User: The target is ImmA, a zinc-dependent M78 family peptidase from Desulfovibrio, or possibly one domain of it: MSSWQKVLDTAKDLRNRYHHDGQPLEETFRKICSEKNIELQYAEQGEHTSQKDGKLTITLPLNTSRVRDNFTMAHELGHIFLEHPLNEDGVIHRSGVSTKEEVEANLFAAEFLMPKEQFIEAAKKYNYDEKQLSNEFEVSKTASLVRMSALKLTSK

The starting design is this 68-residue minibinder: MSLEALEELLELFTKILELAEEEGDDLSFFFTFFDEEGKIIYSIGDSNDPEVLRRVIKDLKKAIKKAQ

In silico complex, binder last:
């Protein structure tokens, strides 16, 4: 089993545990953060997860769209649930390995927001229309296009 | 990376740029390719800047020309 499969399985498990059909992602994130004692805040220098005195905090940027916030939340939860090292400034990077942890968090986010099997079914249902997919999964149209490409989905 | 894979990427990023320019879509995304062994071949972080996308498209066109 590849190391990427462990990342995907972690995302699937978290989504299956907290997310239910018809539930908005906002409620899913609220349940996860409440149960795991993760504080959510907003700041100009957002988009990171930090740990200070045992307290986990996800910081989101100001004035971003709902779909941007959904991706950022899933990405930062990836750092937490994949147990990436954290400090007051976010993920601790070592020379030559920083891209792996960011790649893992992004793979986690894609699978969490757009689970493979459900996304394939929805893509067929909507005739591969990125707008309907973006509405269904509460992500940007760009994220839907990228997911279709990654899963090799095409209307033709 | 194969010529076919490069052409697929070019088509994808061209469509993403069109969405960003035409509809003002939020560019909150990432893109990473892996070889068969799971190693990273090419990666770009999320970006809200169409100039980053134009740079990627330019680089893809150069890579396609070299691969021909």
């Amino acid at each position: 089993m590849s190391s990427w499969q462990k990342v995907l399985d972690t995302a699937k498990d978290l989504r299956n545990r907290y997310h239910h059909d018809g539930q908005p992602l906002e409620e899913t994130f609220r349940k996860i953060c409440s149960e795991k004692n993760i504080e959510l805040q907003y700041a100009e220098q957002g988009e990171h997860t930090s740990q200070k005195d045992g307290k986990l905090t996800i910081t989101l940027p100001l004035n971003t769209s709902r779909v941007r916030d959904n991706f950022t939340m899933a990405h930062e939860l990836g750092h937490i649930f994949l147990e990436h090292p954290l400090n007051e400034d976010g993920v601790i990077h070592r020379s030559g390995v920083s891209t792996k942890e960011e790649v893992e968090a992004n793979l986690f986010a894609a699978e969490f927001l757009m689970p493979k099997e459900q996304f394939i079914e929805a893509a067929k249902k909507y005739n591969y229309d990125e707008k309907q997919l973006s509405n269904e999964f509460e992500v940007s149209k760009t994220a839907s296009l990228v997911r279709m490409s990654a899963l090799k989905l095409t209307s033709k | 990376m194969s010529l076919e894979a490069l052409e697929e990427l070019l088509e994808l990023f061209t469509k993403i740029l069109e969405l960003a320019e035409e509809e003002g879509d939020d560019l909150s995304f990432f893109f990473t390719f892996f070889d068969e062994e799971g190693k990273i071949i090419y990666s770009i972080g999320d970006s809200n800047d169409p100039e980053v996308l134009r740079r990627v498209i330019k680089d893809l066109k150069k890579a396609i020309k070299k691969a021909q």

How does it sit?

Expert: All structures and outcomes here are computed predictions, not measurements. The binder's first helix and Phe29 lie against the target's stretch from Lys141 to Ser149. Binder Phe30, Phe34 and Ile40 cover a patch including target Trp4, Val103 and Leu107, while binder Asp46 pairs with target Arg68. Each trial edits the parent, the best design so far.

User: The first trial is K15E+I16W+F29L. The old residues rest on target Leu145, Thr142 and Val146. Could it boost predicted binding?

Expert: No, it is predicted to reduce binding sharply. No reliable pose emerges, so the cause cannot be traced.

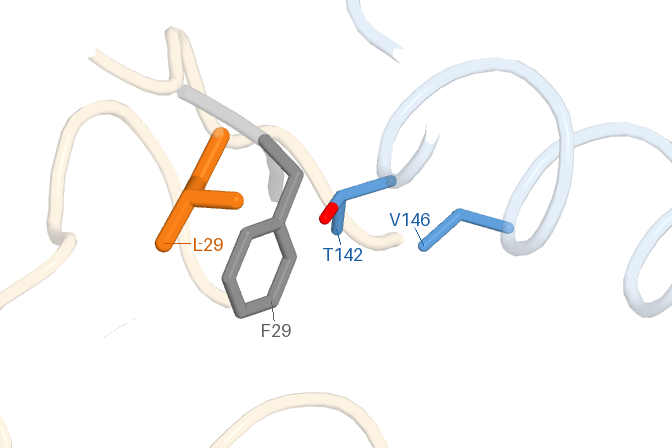
F29L by target Thr142 and Val146, with the old side chain gray, the new orange and target residues blue. In every panel, a dashed line is a polar contact in that particular model; some don't hold up in repeat predictions, and the text doesn't count them.

User: In L19I+D25Q, Leu19 contacts target Lys141 and Leu145, and Asp25 hydrogen-bonds to target Thr142. True or false: this is predicted to favor binding.

Expert: False; predicted binding is about unchanged. Ile19 only grazes the target and Gln25 loses its hold. A new backbone hydrogen bond from binder Leu27 to target Arg68 may compensate.

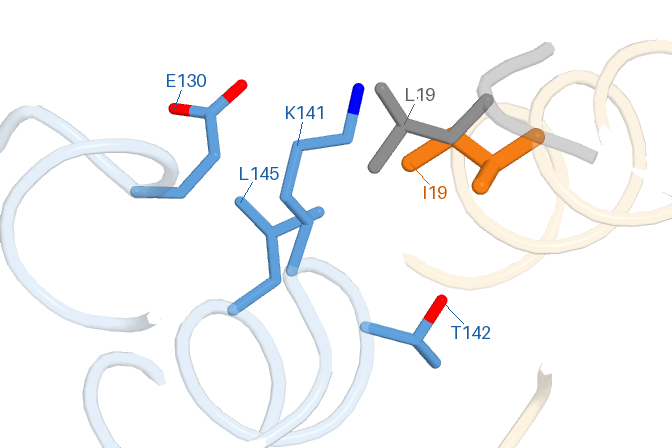
L19I near target Lys141, Thr142 and Leu145.

User: Is predicted binding impaired by D46I+S47K+N48D? Asp46 pairs with target Arg68 but lies near target Glu47. Ser47 has no stable partner, and Asn48 brushes Arg68.

Expert: Not at all; predicted binding is greatly enhanced, making this the parent. Binder Lys47 forms a salt bridge with target Glu47, Asp48 takes over Arg68, and Ile46 removes an acid from beside Glu47. Better charge matching probably explains the joint gain.

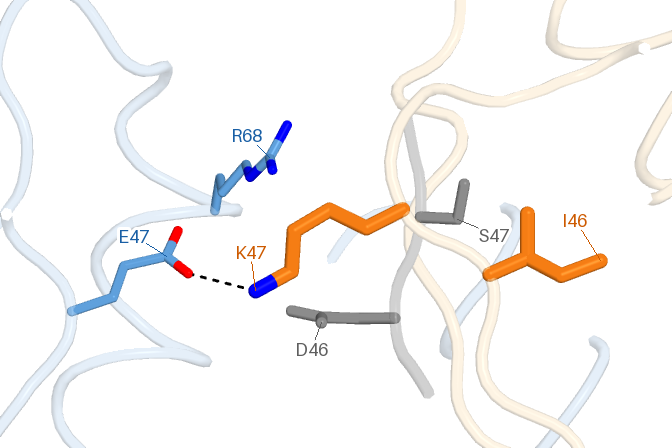
S47K and D46I with target Glu47 and Arg68.

User: What is the expected effect of F33W+S43D? Phe33 skims target Lys152, and Ser43 makes no lasting contact.

Expert: It is expected to enhance binding and becomes the parent. Trp33 still only skims Lys152, but Asp43 hydrogen-bonds to the backbone and side chain of target Ser98, a plausible source of the gain.

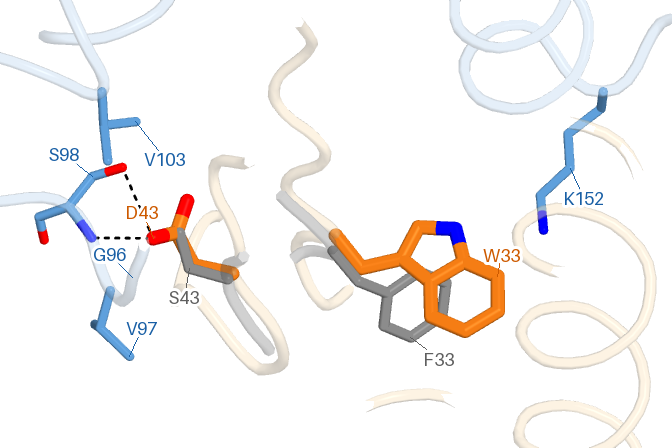
S43D and F33W with target Ser98 and Lys152.

User: D43S+G45A alters that aspartate and Gly45, whose backbone bonds to target Gly96. The predicted consequence?

Expert: Decline. Both positions lose their hydrogen bonds, and either loss could be responsible.

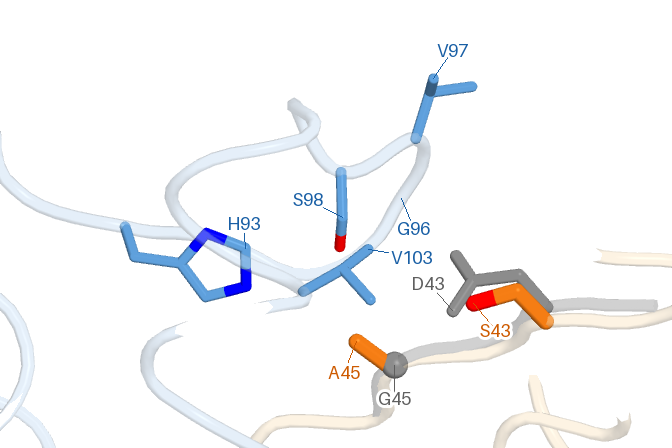
D43S and G45A near target Gly96 and Ser98.

User: Is K15R+L27K+I40V predicted to improve on the parent? Lys15 rests on target Leu145, Leu27 has no steady partner, and Ile40 contacts target Trp4 and Val103.

Expert: No, it is a large step backward. Arg15 gains a salt bridge to target Glu130, but the shorter Val40 leaves Trp4, and backbone bonds to target Ser95 and Gly96 vanish. Those losses may outweigh the bridge.

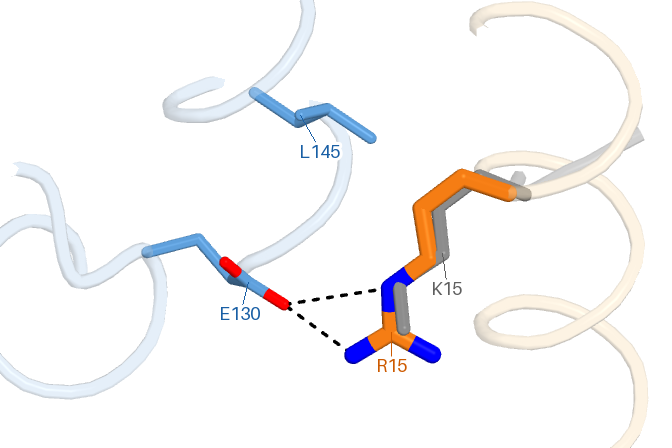
K15R with target Glu130 and Leu145.

User: Could G45H+I46S boost predicted binding? Gly45 bonds to target Gly96, and Ile46 grazes target Ser95.

Expert: No, modelled binding falls greatly. Neither new residue holds the target, and binder Lys47 loses its backbone bond to Ser95, suggesting that this strand fits less closely.

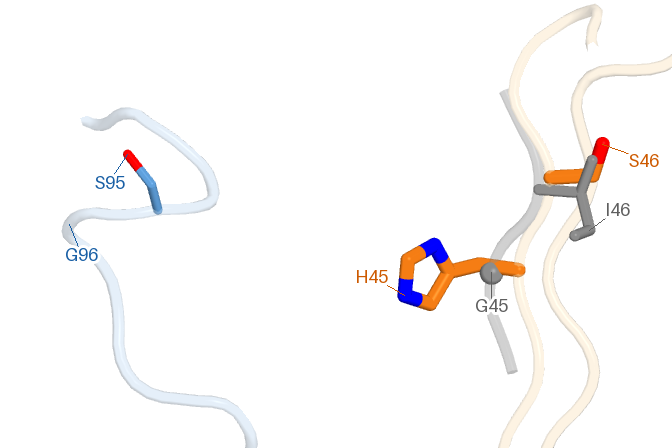
G45H and I46S beside target Ser95 and Gly96.

User: In K15R+F34M+I44V, the old residues touch target Leu145, Trp4 with Leu107, and, lightly, Gly96, respectively. True or false: this is expected to favor binding.

Expert: False; predicted binding stays about level. Arg15 reaches target Glu130, hydrophobic Met34 keeps both partners, and Val44 changes little. This hints that L27K or I40V, rather than K15R, drove the earlier drop.

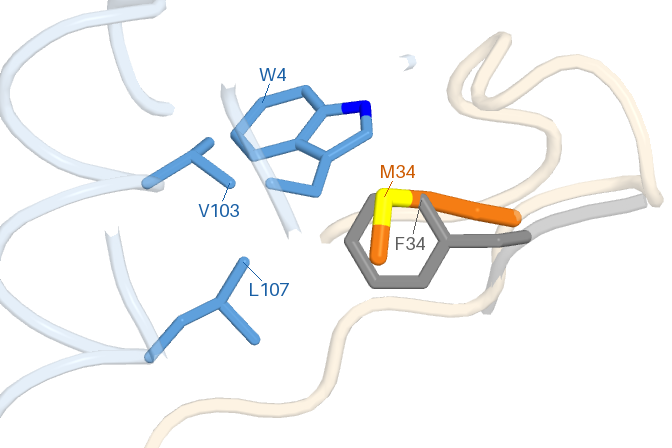
F34M with target Trp4, Val103 and Leu107.

User: Is modelled binding impaired by D43S+I46D+D48N? The old residues bond to target Ser98, brush Ser95 and pair with Arg68, respectively.

Expert: Yes, severely, in the prediction. The Ser98 bonds and the Arg68 bridge disappear, along with backbone bonds to target Ser95 and Gly96. Binder Lys47 alone apparently cannot preserve the earlier gains.

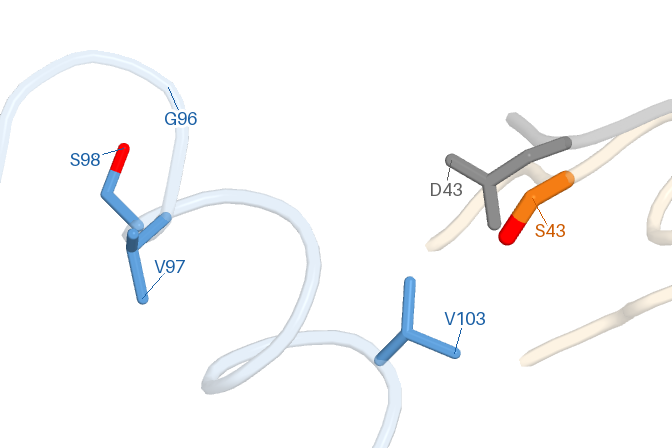
D43S near target Ser98 and Val103.

User: What is expected of L12T? Leu12 lies against target Leu145 and Ser149.

Expert: It is expected to have little effect. The smaller Thr12 only brushes both, so close packing here seems dispensable.

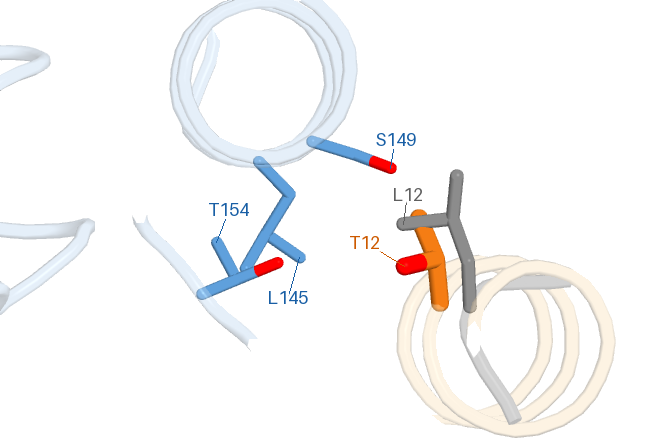
L12T with target Leu145 and Ser149.

User: Take L19M+G38Y+G45Y. Leu19 contacts target Lys141 and Leu145, while the glycines bond through their backbones to target Trp4 and Gly96. A verdict on the prediction?

Expert: Decline. Those contacts all survive, and Tyr38 adds packing against target Ser2 and Trp4, so the contacts do not explain it.

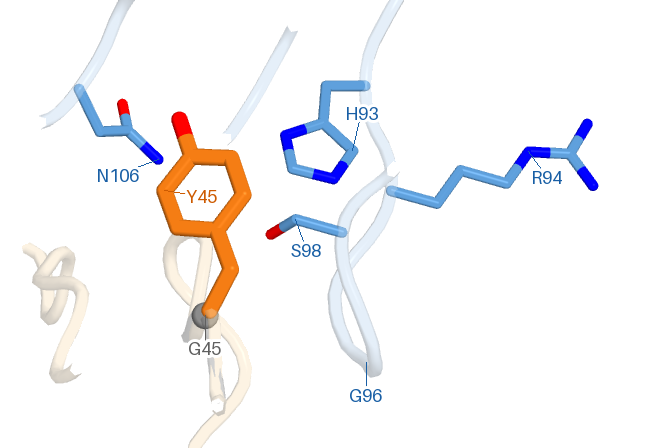
G45Y near target His93, Arg94 and Gly96.

User: Is I16Q+G45E+D48E a predicted improvement? The old residues engage target Thr142, Gly96 and Arg68, respectively.

Expert: No, a large step backward, with no dependable pose. Putting polar glutamine into a packing position could contribute, but no edit is isolated.

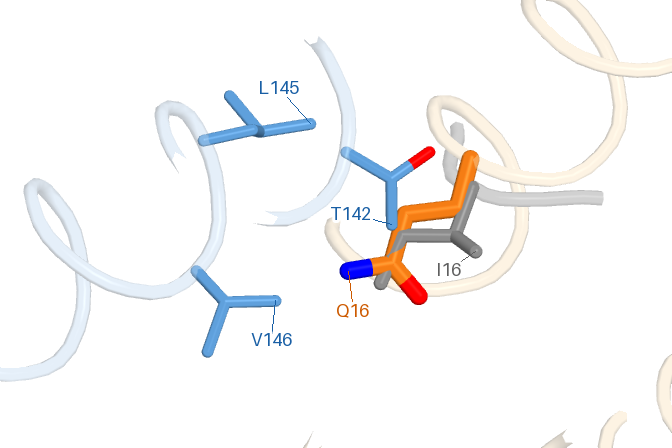
I16Q near target Thr142, Leu145 and Val146.

User: Could D25K boost predicted binding? Asp25 hydrogen-bonds to target Thr142 and the backbone of Lys141.

Expert: No, it is predicted to weaken binding. Lys25 finds no partner. Since Gln25 also lost contact without an overall penalty, the trouble may be positive charge near target Lys141.

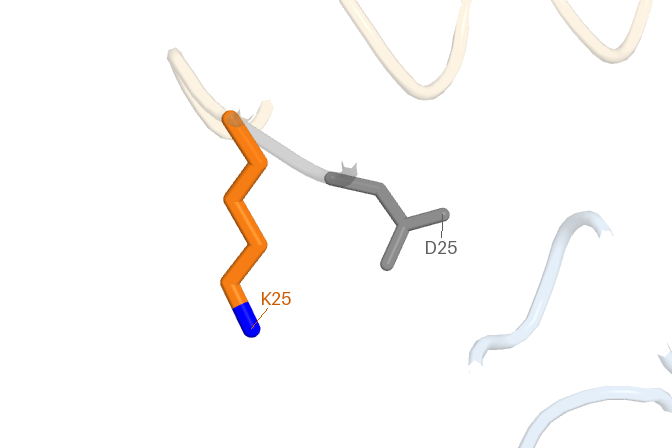
D25K, with the old binder laid onto the new pose and no target residue close enough to draw.

User: D43G+G45A changes the residues bonded to target Ser98 and Gly96. True or false: this favors modelled binding.

Expert: False; it is predicted to disfavor binding strongly. Both contacts go, as does binder Lys47's bond to target Ser95. The drop exceeds that of D43S+G45A, perhaps because glycine at 43 loosens the strand.

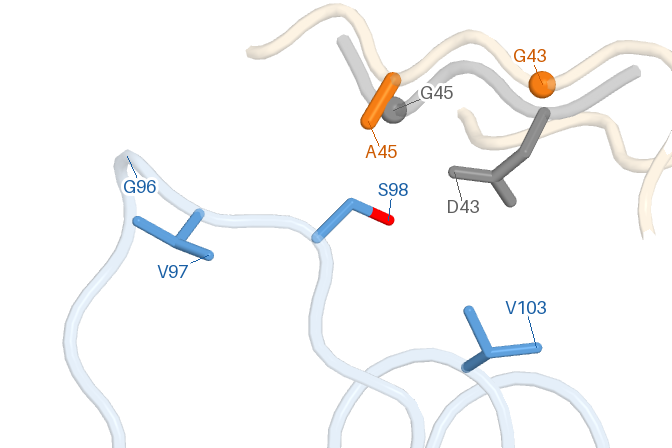
D43G and G45A near target Gly96 and Ser98.

User: Is predicted binding impaired by F31I+K47E? Phe31 rests on target Ser149, and Lys47 pairs with target Glu47 and bonds to Ser95.

Expert: Yes, predicted binding is badly impaired. Ile31 shifts to target Val146. The new glutamate bonds to Ser95 but loses the salt bridge and probably repels the target's Glu47.

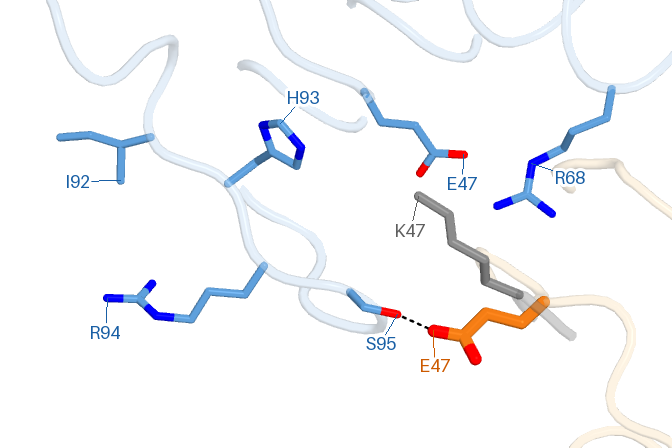
K47E with target Glu47, Arg68 and Ser95.

User: What is the expected effect of F30R? Phe30 lies against target Phe71 and Asn106.

Expert: It is expected to enhance binding and becomes the parent. Arg30 keeps only Asn106, and binder Asp26 trades a bridge with target Arg68 for a bond to Ser65. Backbone bonds to target Ser95 and Gly96 also lapse, so the contacts leave the gain unexplained. Attraction to nearby target Glu102 is conceivable, though no salt bridge appears.

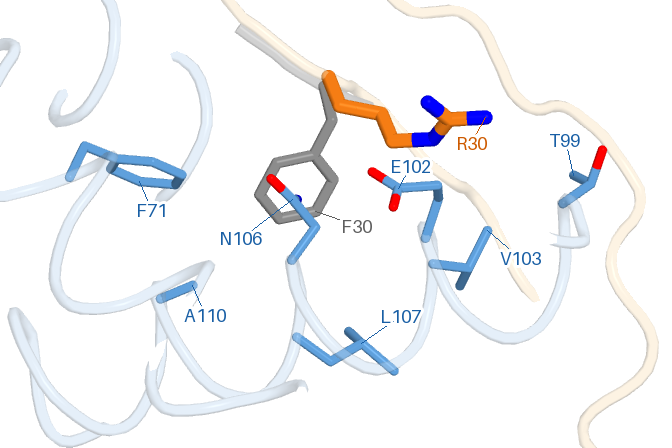
F30R near target Phe71, Glu102 and Asn106.

User: For L19W+D25E, Leu19 now rests on target Lys141, which Asp25 only grazes. The predicted change?

Expert: Negligible. Trp19 spreads across target Glu130, Lys141, Thr142 and Leu145, and Glu25 bonds to Lys141's backbone. Extra contact here apparently adds little.

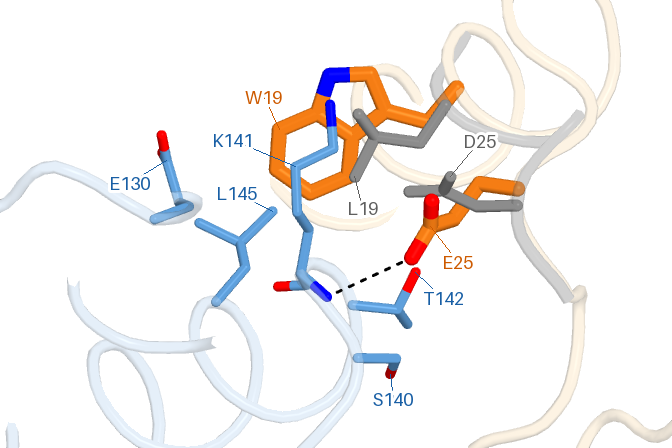
L19W and D25E with target Glu130, Lys141, Thr142 and Leu145.

User: Is L12M+E23Y+D48G predicted to beat the parent? Leu12 contacts target Leu145 and Ser149, while Glu23 and Asp48 pair with target Lys141 and Arg68.

Expert: No, it is a large step backward and yields no trustworthy pose. Removing two salt-bridging acids is a plausible cause.

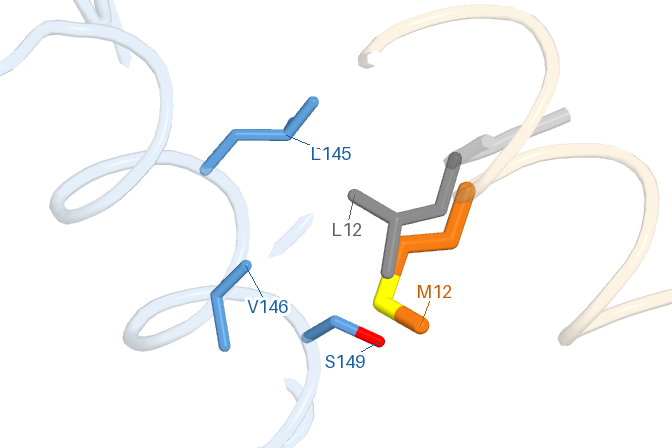
L12M near target Leu145, Val146 and Ser149.

User: Which design is best overall?

Expert: The one carrying F30R+F33W+S43D+D46I+S47K+N48D, predicted to bind far better than the start, with a confidently modelled interface: MSLEALEELLELFTKILELAEEEGDDLSFRFTWFDEEGKIIYDIGIKDDPEVLRRVIKDLKKAIKKAQ

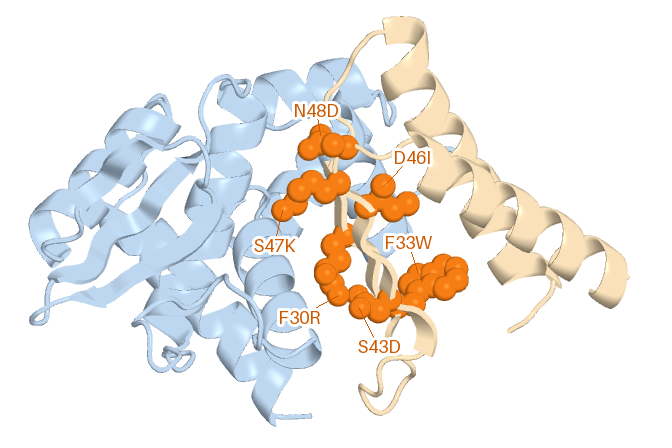
The final complex, with the target pale blue, the binder pale orange and side chains that differ from the start as orange spheres.

User: What does this target want from a binder?

Expert: The predictions favor matched charges around hydrophobic packing. Binder Lys47 pairs with target Glu47, Asp48 with Arg68, Glu23 with Lys141, and Lys15 with Glu130. Binder Ile16 and Phe29 cover target Thr142 and Val146, while Phe34 and Ile40 cover target Trp4, Val103 and Leu107. Arginine is favored over phenylalanine at binder position 30. Positions 12, 19 and 34 appear to tolerate some substitution.

The predictions also favor keeping Asp43 and Gly45. Every variant replacing either fares worse, although none changes one alone and neither holds a steady contact in the final model. They argue against lysine at binder position 25 and, from combined edits, against acids at 46 or 47 and losing Asp48.